Student: The site on sporulation protein YyaC mixes greasy side chains with charged ones, across helices and loops. How does a nanobody cover the first kind without stranding the second?

The target is: MDILKISYNNLNAISKISEVLRDIVNEDTLIVCIGSDRVLADSLAPMIGSILEKSTIRNKIFGVLGDSIHALNLEQKIQAIKNNYPNSNIIAIDACISKISDKGTIIISNKPVKPGLGVDKKLLEVGDYSIVGIIGRNKYDIYDTSDPELILDLADVISKSLISILLEKEERMIV

The starting nanobody, numbered sequentially rather than by an antibody scheme, is: EVQLVESGGGVVQPGGSLRLSCVASRIDVSESIMAWYRQTPGNQRDWLATIFFDDFTFYADSVKGRFTVSRDNAKNTVYLQMNSLRPEDTALYYCRDFLDSYWGQGTLVTVSS

Here is the predicted structure of the unmutated complex.
Amino acid sequence: MDILKISYNNLNAISKISEVLRDIVNEDTLIVCIGSDRVLADSLAPMIGSILEKSTIRNKIFGVLGDSIHALNLEQKIQAIKNNYPNSNIIAIDACISKISDKGTIIISNKPVKPGLGVDKKLLEVGDYSIVGIIGRNKYDIYDTSDPELILDLADVISKSLISILLEKEERMIV
Amino acid sequence: EVQLVESGGGVVQPGGSLRLSCVASRIDVSESIMAWYRQTPGNQRDWLATIFFDDFTFYADSVKGRFTVSRDNAKNTVYLQMNSLRPEDTALYYCRDFLDSYWGQGTLVTVSS
């Protein structure tokens, strides 16, 4: 079920995403970014991962530029994460094309992502919750008109929203 | 009070080379995501290249193999090396601190015979 759909360029996007994430993420939440770092369009999630890893949040981050989670290693990486953190809540981050939602839409849902690149469907569901950035309507939009500003802006909005709420929760714990 | 100052633009013949510089103040380029854009009159800015804090780079297809983004953290400077220049590369070139959305004022590159 979709909890929030919002355009990245909505003036209140970060605050609305952070408000929704308040009930979804905490200090023990694992952040799993799924995407290849080979081309800009497929690198939304590992970009977010790298930005989060550079920040001061304490959460474990999986999938960053230079150490990405992609079709060839997805099953192995996810299984290792679940084995090492069997009781942890997972929020999965991914990029998607959509014929329904406009590019630049950020979708937060209480459903796992099903990475759509060369894997069997039901066995590779990732996350208790998900954040998905819509990067195009079809694969030709991605190849021919990859919008680097869109990808980078999506990464900025999603990462700032996560950092904002996770740091807020960490500060409250210091008392 | 963040400032990004581009330089190195000028007039060059087709097939020539230029190196653009972007000197940053009040931000640390080693902690930033830096990008190069260009703009012709009446058009939107076109993205060219991005460099991440781990020197991970991305390039637009139109410049891949001809342009190289790099940085010198000691000088707090980002570079764009432009080779095999073509008349269609004529534009105003901007650098950008992407996360905080700061832009420079641009440096003009003209490629003409």

Tutor: The structures and binding changes here are a model's predictions, not observations. Initially, the binder's CDR2 phenylalanines cover target residues including Leu40, Met47, Ile51 and Leu65. Its Glu31 and Arg96 form salt bridges with the target's Lys54 and Glu149, respectively.

Student: What does Thr50→Ile do in CDR2?

Tutor: The calculation favors it, and it is kept. Threonine only grazes the target's helical Leu152, whereas isoleucine rests against it, probably burying more nonpolar surface.

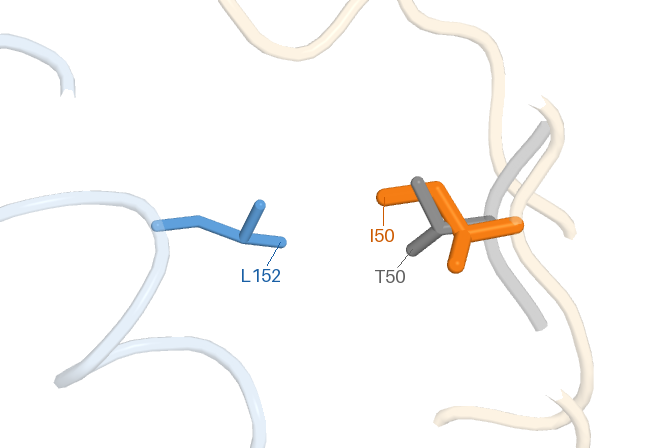
Thr50→Ile beside target Leu152, with the old side chain gray, the new one orange and target residues blue. Here and below, any dashes link polar atoms that lie close in one sampled model; the text counts only contacts that most of the models share.

Student: Now add Phe52→Trp and Phe56→Ile in CDR2, with Phe98→Val and Leu99→Arg in CDR3.

Tutor: This variant is disfavored, so the swaps are dropped. Trp52 reaches additional target residues, Ile51 and Leu152, and Val98 still meets Leu152. Arg99 trades packing and a backbone hydrogen bond for a salt bridge to target Asp156. But Ile56 loses target Asp37 and Gly66, and binder Ile33 leaves Ile51. Those losses may outweigh the gains.

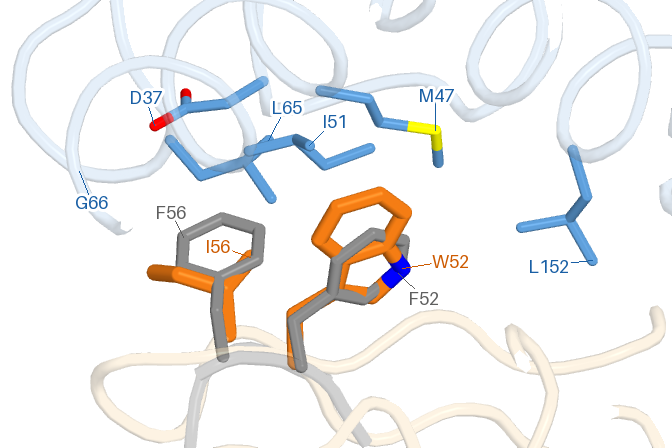
Phe52→Trp and Phe56→Ile with target Asp37, Met47, Ile51, Leu65, Gly66 and Leu152.

Student: What about Phe56→His and Phe58→His in CDR2, plus Phe98→Trp and Asp100→Gly in CDR3?

Tutor: Together they are favored and become the best design so far. The phenylalanines could only lean on the target's Asp37 loop; His56 hydrogen-bonds to Asp37, and His58 to its backbone. Trp98 adds target Met47 and Pro148 to its Leu152 contact, while position 100 has no lasting partner either way. The binder shifts, bringing Phe52 onto target Asp37 and Leu40. Polar rings plausibly suit this loop, though no swap can be credited alone.

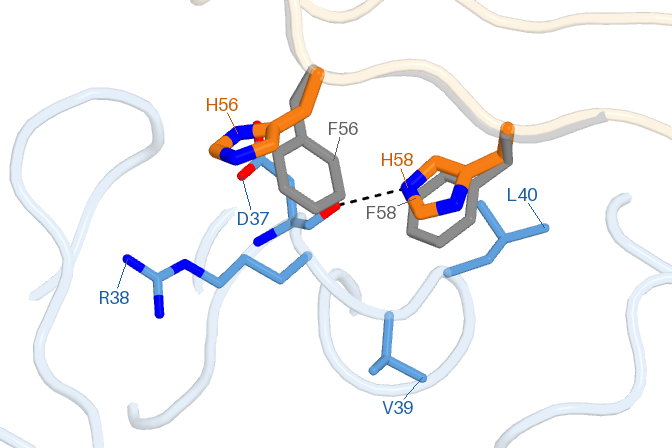
Phe58→His and Phe56→His with target Asp37, Arg38, Val39 and Leu40, the old binder laid onto the new pose.

Student: How do Trp98→Asp and Leu99→Ile fare in CDR3?

Tutor: They are strongly disfavored, and the model cannot place the binder reliably. Trp98 was covering target Met47, Pro148 and Leu152, and Leu99 lay against Ile51. Putting a charge on that oily patch is a likely cost.

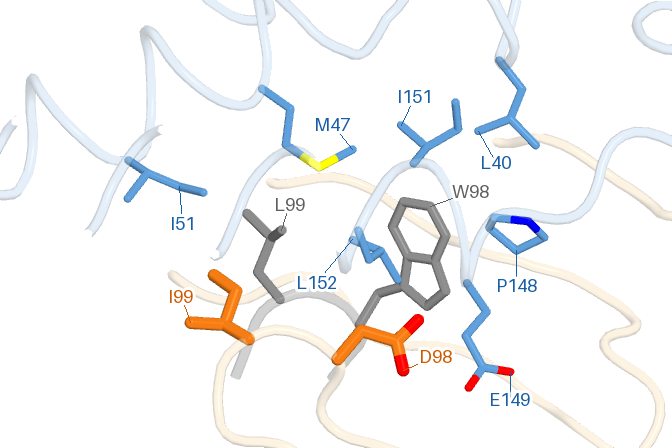
Trp98→Asp and Leu99→Ile near target Leu40, Met47, Ile51, Pro148 and Leu152.

Student: Take Ile33→Thr in CDR1, with Phe52→Glu, Asp54→Glu and Tyr59→Asp in CDR2.

Tutor: The calculation heavily disfavors them and finds no dependable arrangement. Ile33 and Phe52 had shared target Leu65, Asp54 already sat near target Asp37, and Tyr59 had a backbone hydrogen bond to target Thr145. Glu52 would replace nonpolar cover with another negative charge beside Asp37, which may contribute.

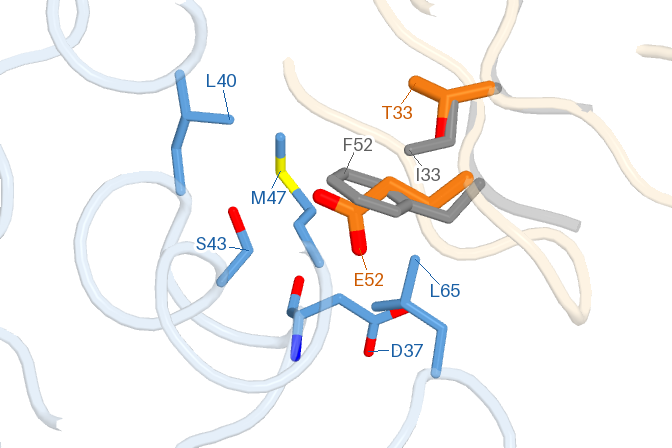
Phe52→Glu and Ile33→Thr with target Asp37, Leu40, Ser43, Met47 and Leu65, the variant laid onto the earlier pose.

Student: And Phe52→His and Tyr59→Glu in CDR2, with Arg96→Gly in CDR3?

Tutor: Also strongly disfavored, with the binder's position left uncertain. Histidine is less hydrophobic than the ring that lay on target Leu40 and Leu65, and glycine cannot keep Arg96's salt bridge to Glu149. Either could matter, as could the new charge at 59.

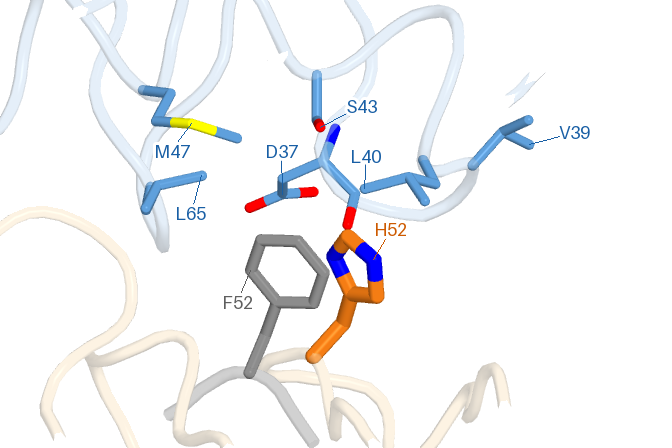
Phe52→His with target Asp37, Val39, Leu40, Ser43, Met47 and Leu65.

Student: What happens with Asp28→Thr and Ile33→Val in CDR1?

Tutor: The pair is favored and carried forward. Position 28 has no stable contact before or after, and Val33 only brushes target Leu65, where isoleucine met both it and Met47. The binder's framework Tyr37 gains a contact with target Glu149, but the contacts don't clearly explain the improvement.

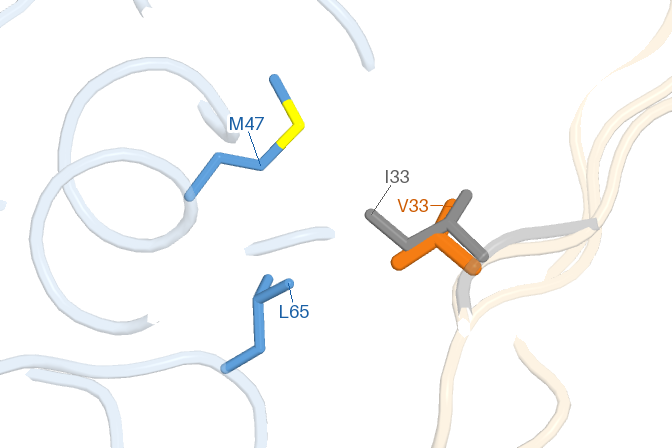
Ile33→Val with target Met47 and Leu65.

Student: Suppose CDR3 gets Trp98→Phe alone.

Tutor: The calculation favors that, making it the best design so far. The smaller ring keeps target Met47, Pro148 and Leu152 but releases Leu40. Binder Ile50 picks up Leu40, and Phe52 gains Met47, so the benefit may come from neighbors settling in.

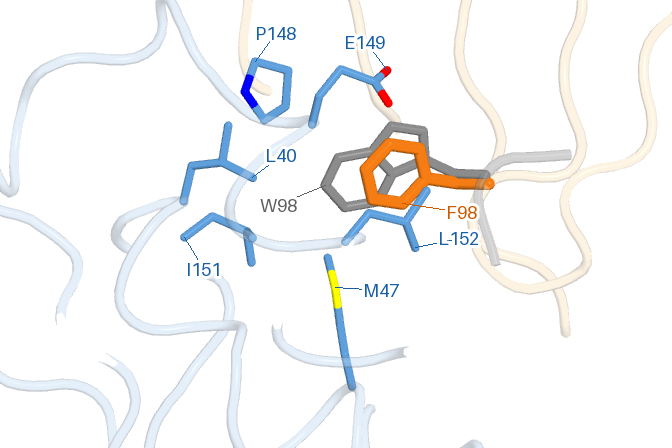
Trp98→Phe with target Leu40, Met47, Pro148, Glu149, Ile151 and Leu152.

Student: How about His58→Tyr in CDR2, with Arg96→Gly, Leu99→Ile and Ser101→Tyr in CDR3?

Tutor: That set is sharply disfavored and yields no trustworthy complex. It removes the Glu149 salt bridge and replaces the histidine bonded to target Asp37's backbone. It also reshapes Leu99, which lay on target Met47, and enlarges Ser101, which skimmed Leu152. The causes cannot be separated.

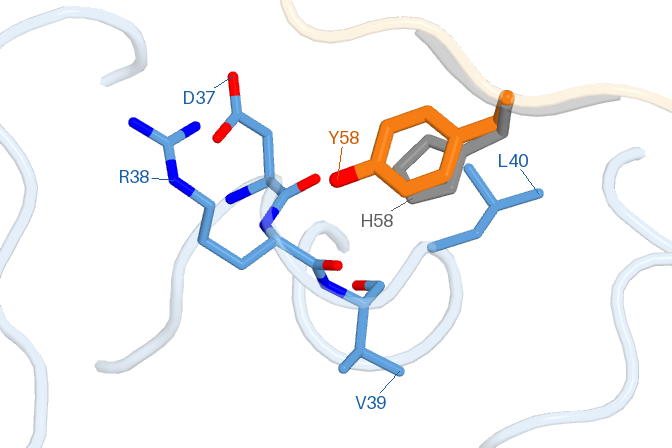
His58→Tyr with target Asp37, Arg38, Val39 and Leu40, the variant laid onto the earlier pose.

Student: Consider Phe52→Leu, Phe53→Val and Asp54→Ser in CDR2, with Phe98→Leu in CDR3.

Tutor: They are disfavored by a wide margin. Leu52 loses target Ser43, Met47 and Leu65, and Leu98 retains only Leu152, though Val53 still reaches Leu65. Ser54 exchanges a salt bridge with target Arg38 for a hydrogen bond to Asp37's backbone, while His58 loses its own bond there. Aliphatic side chains seem to cover less of this surface than rings do.

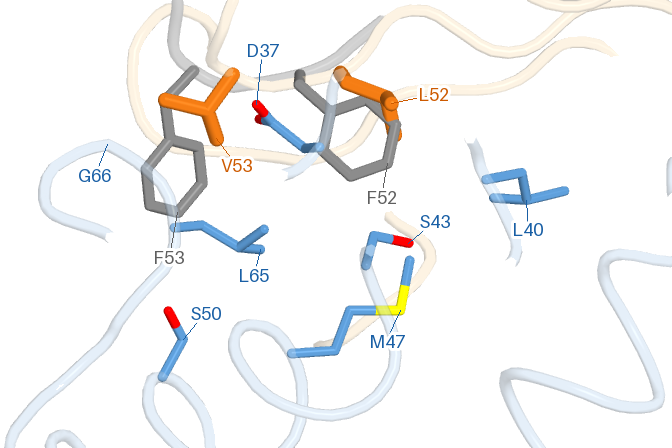
Phe52→Leu and Phe53→Val with target Asp37, Leu40, Ser43, Met47, Ser50, Leu65 and Gly66.

Student: What of Phe53→Met in CDR2, with Leu99→Glu and Ser101→Tyr in CDR3?

Tutor: The calculation strongly disfavors them, and no convincing placement emerges. Phe53 had rested on target Leu65, and Leu99 on Met47. Glutamate is a poor partner for methionine, but the flexible Met53 or bulky Tyr101 could share the blame.

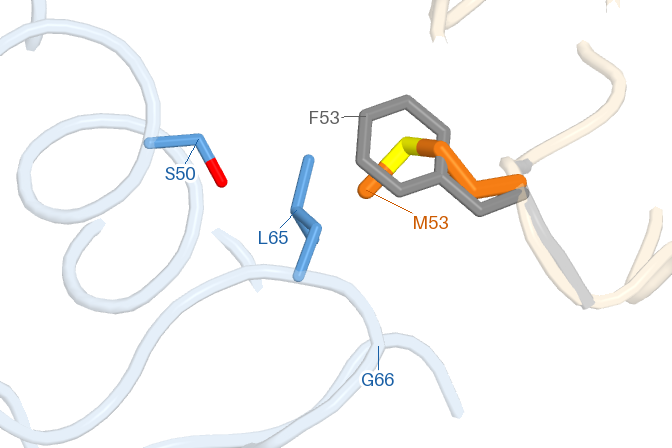
Phe53→Met with target Ser50, Leu65 and Gly66, the variant laid onto the earlier pose.

Student: Suppose we reverse two swaps, Ile50→Thr and Phe98→Trp, and add Ser101→Asn in CDR3.

Tutor: This combination is favored and is carried forward. Thr50 lets go of target Leu40, which Trp98 takes up alongside Met47, Pro148 and Leu152. Asn101 loses serine's faint touch on Leu152, and binder Leu99 gains target Leu65. Since each reversed swap was favored alone, the best choices at 50 and 98 may depend on their neighbors, perhaps because both can reach Leu40.

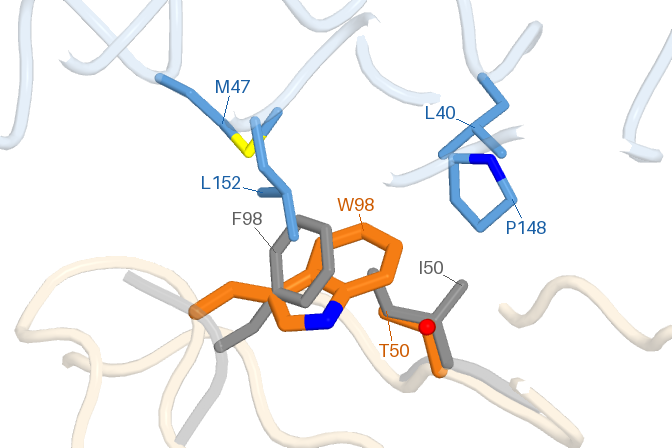
Phe98→Trp and Ile50→Thr with target Leu40, Met47, Pro148 and Leu152.

Student: What does Phe52→Ile do by itself in CDR2?

Tutor: It is strongly disfavored. Phenylalanine spans target Asp37, Leu40, Ser43, Met47 and Leu65; isoleucine just grazes Asp37 and Leu65. Binder Leu99 also loses Met47 and Leu65. This isolated swap suggests that hydrophobicity is not enough here, and that the ring's shape matters.

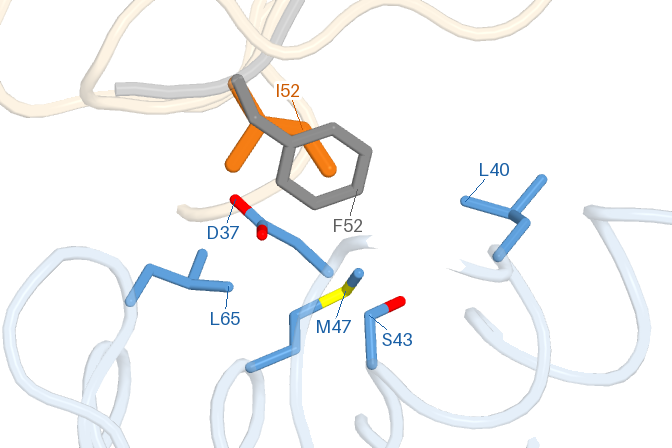
Phe52→Ile with target Asp37, Leu40, Ser43, Met47 and Leu65.

Student: And Glu31→Asp in CDR1, His58→Trp in CDR2 and Leu99→Glu in CDR3?

Tutor: The calculation disfavors these heavily. Asp31 touches target Lys54 without the earlier backbone hydrogen bond, and Glu99 abandons Met47 and Leu65. Trp58 gives up the bond to target Asp37 and lies across Leu40, Ser43, Met47 and Leu65. The binder shifts and Phe52 moves toward target Ile51, perhaps crowded out by the tryptophan.

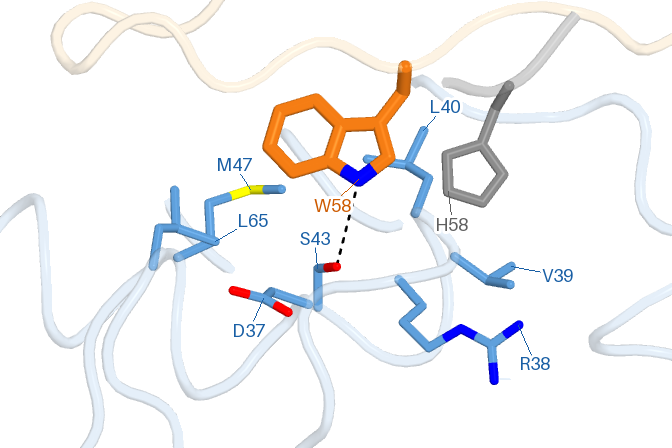
His58→Trp with target Asp37, Arg38, Val39, Leu40, Ser43, Met47 and Leu65.

Student: What about Asp54→Gly in CDR2?

Tutor: The calculation is essentially indifferent, so Asp54 stays. Glycine loses the salt bridge to target Arg38 but also the like-charge encounter with Asp37, and the two may cancel. Binder His56 gains a hydrogen bond to Asp37 and loses one to Arg38's backbone.

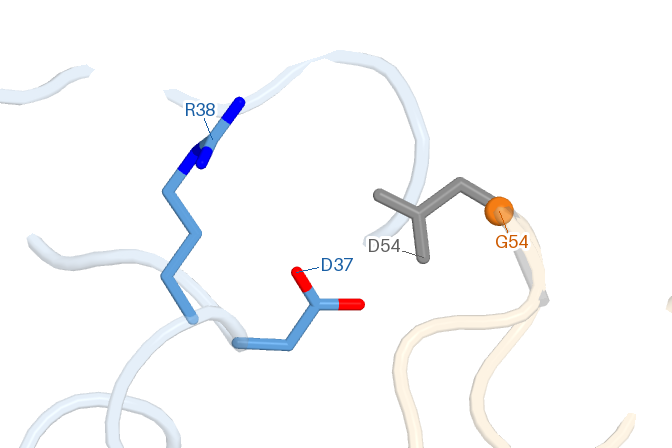
Asp54→Gly with target Asp37 and Arg38.

Student: Which design comes out best overall?

Tutor: The one carrying Asp28→Thr, Ile33→Val, Phe56→His, Phe58→His, Phe98→Trp, Asp100→Gly and Ser101→Asn. The calculation strongly favors it over the start and is confident of its interface.

Its sequence is: EVQLVESGGGVVQPGGSLRLSCVASRITVSESVMAWYRQTPGNQRDWLATIFFDDHTHYADSVKGRFTVSRDNAKNTVYLQMNSLRPEDTALYYCRDWLGNYWGQGTLVTVSS

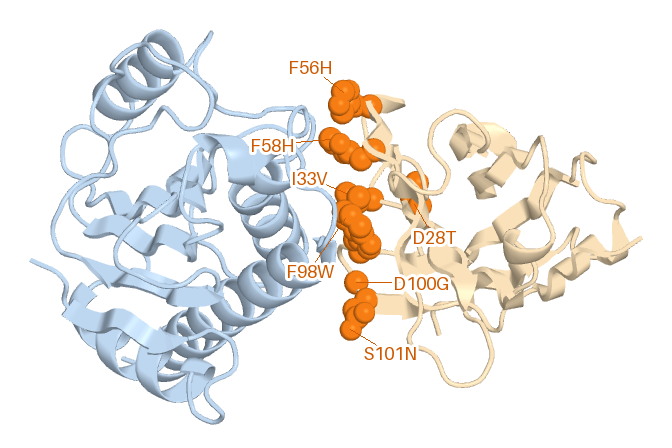
The final complex, with the target pale blue, the binder pale orange and side chains that differ from the start as orange spheres.

Student: So what does this target want from a binder?

Tutor: The predictions favor a hydrophobic center with polar edges. The clearest case is binder Phe52, spread over target Leu40, Met47 and Leu65. Position 98 suits tryptophan or phenylalanine against Met47, Pro148 and Leu152, with Phe53 and Leu99 adding nonpolar cover at Leu65. At the edges, the favored design sets His56 and His58 against the target's Asp37–Arg38 loop, and Arg96 against Glu149.

The predictions argue against isoleucine at 52. Acids at 52, 98 or 99, bulkier rings at 58 and glycine at 96 also look worth avoiding, although those were only tried alongside other swaps.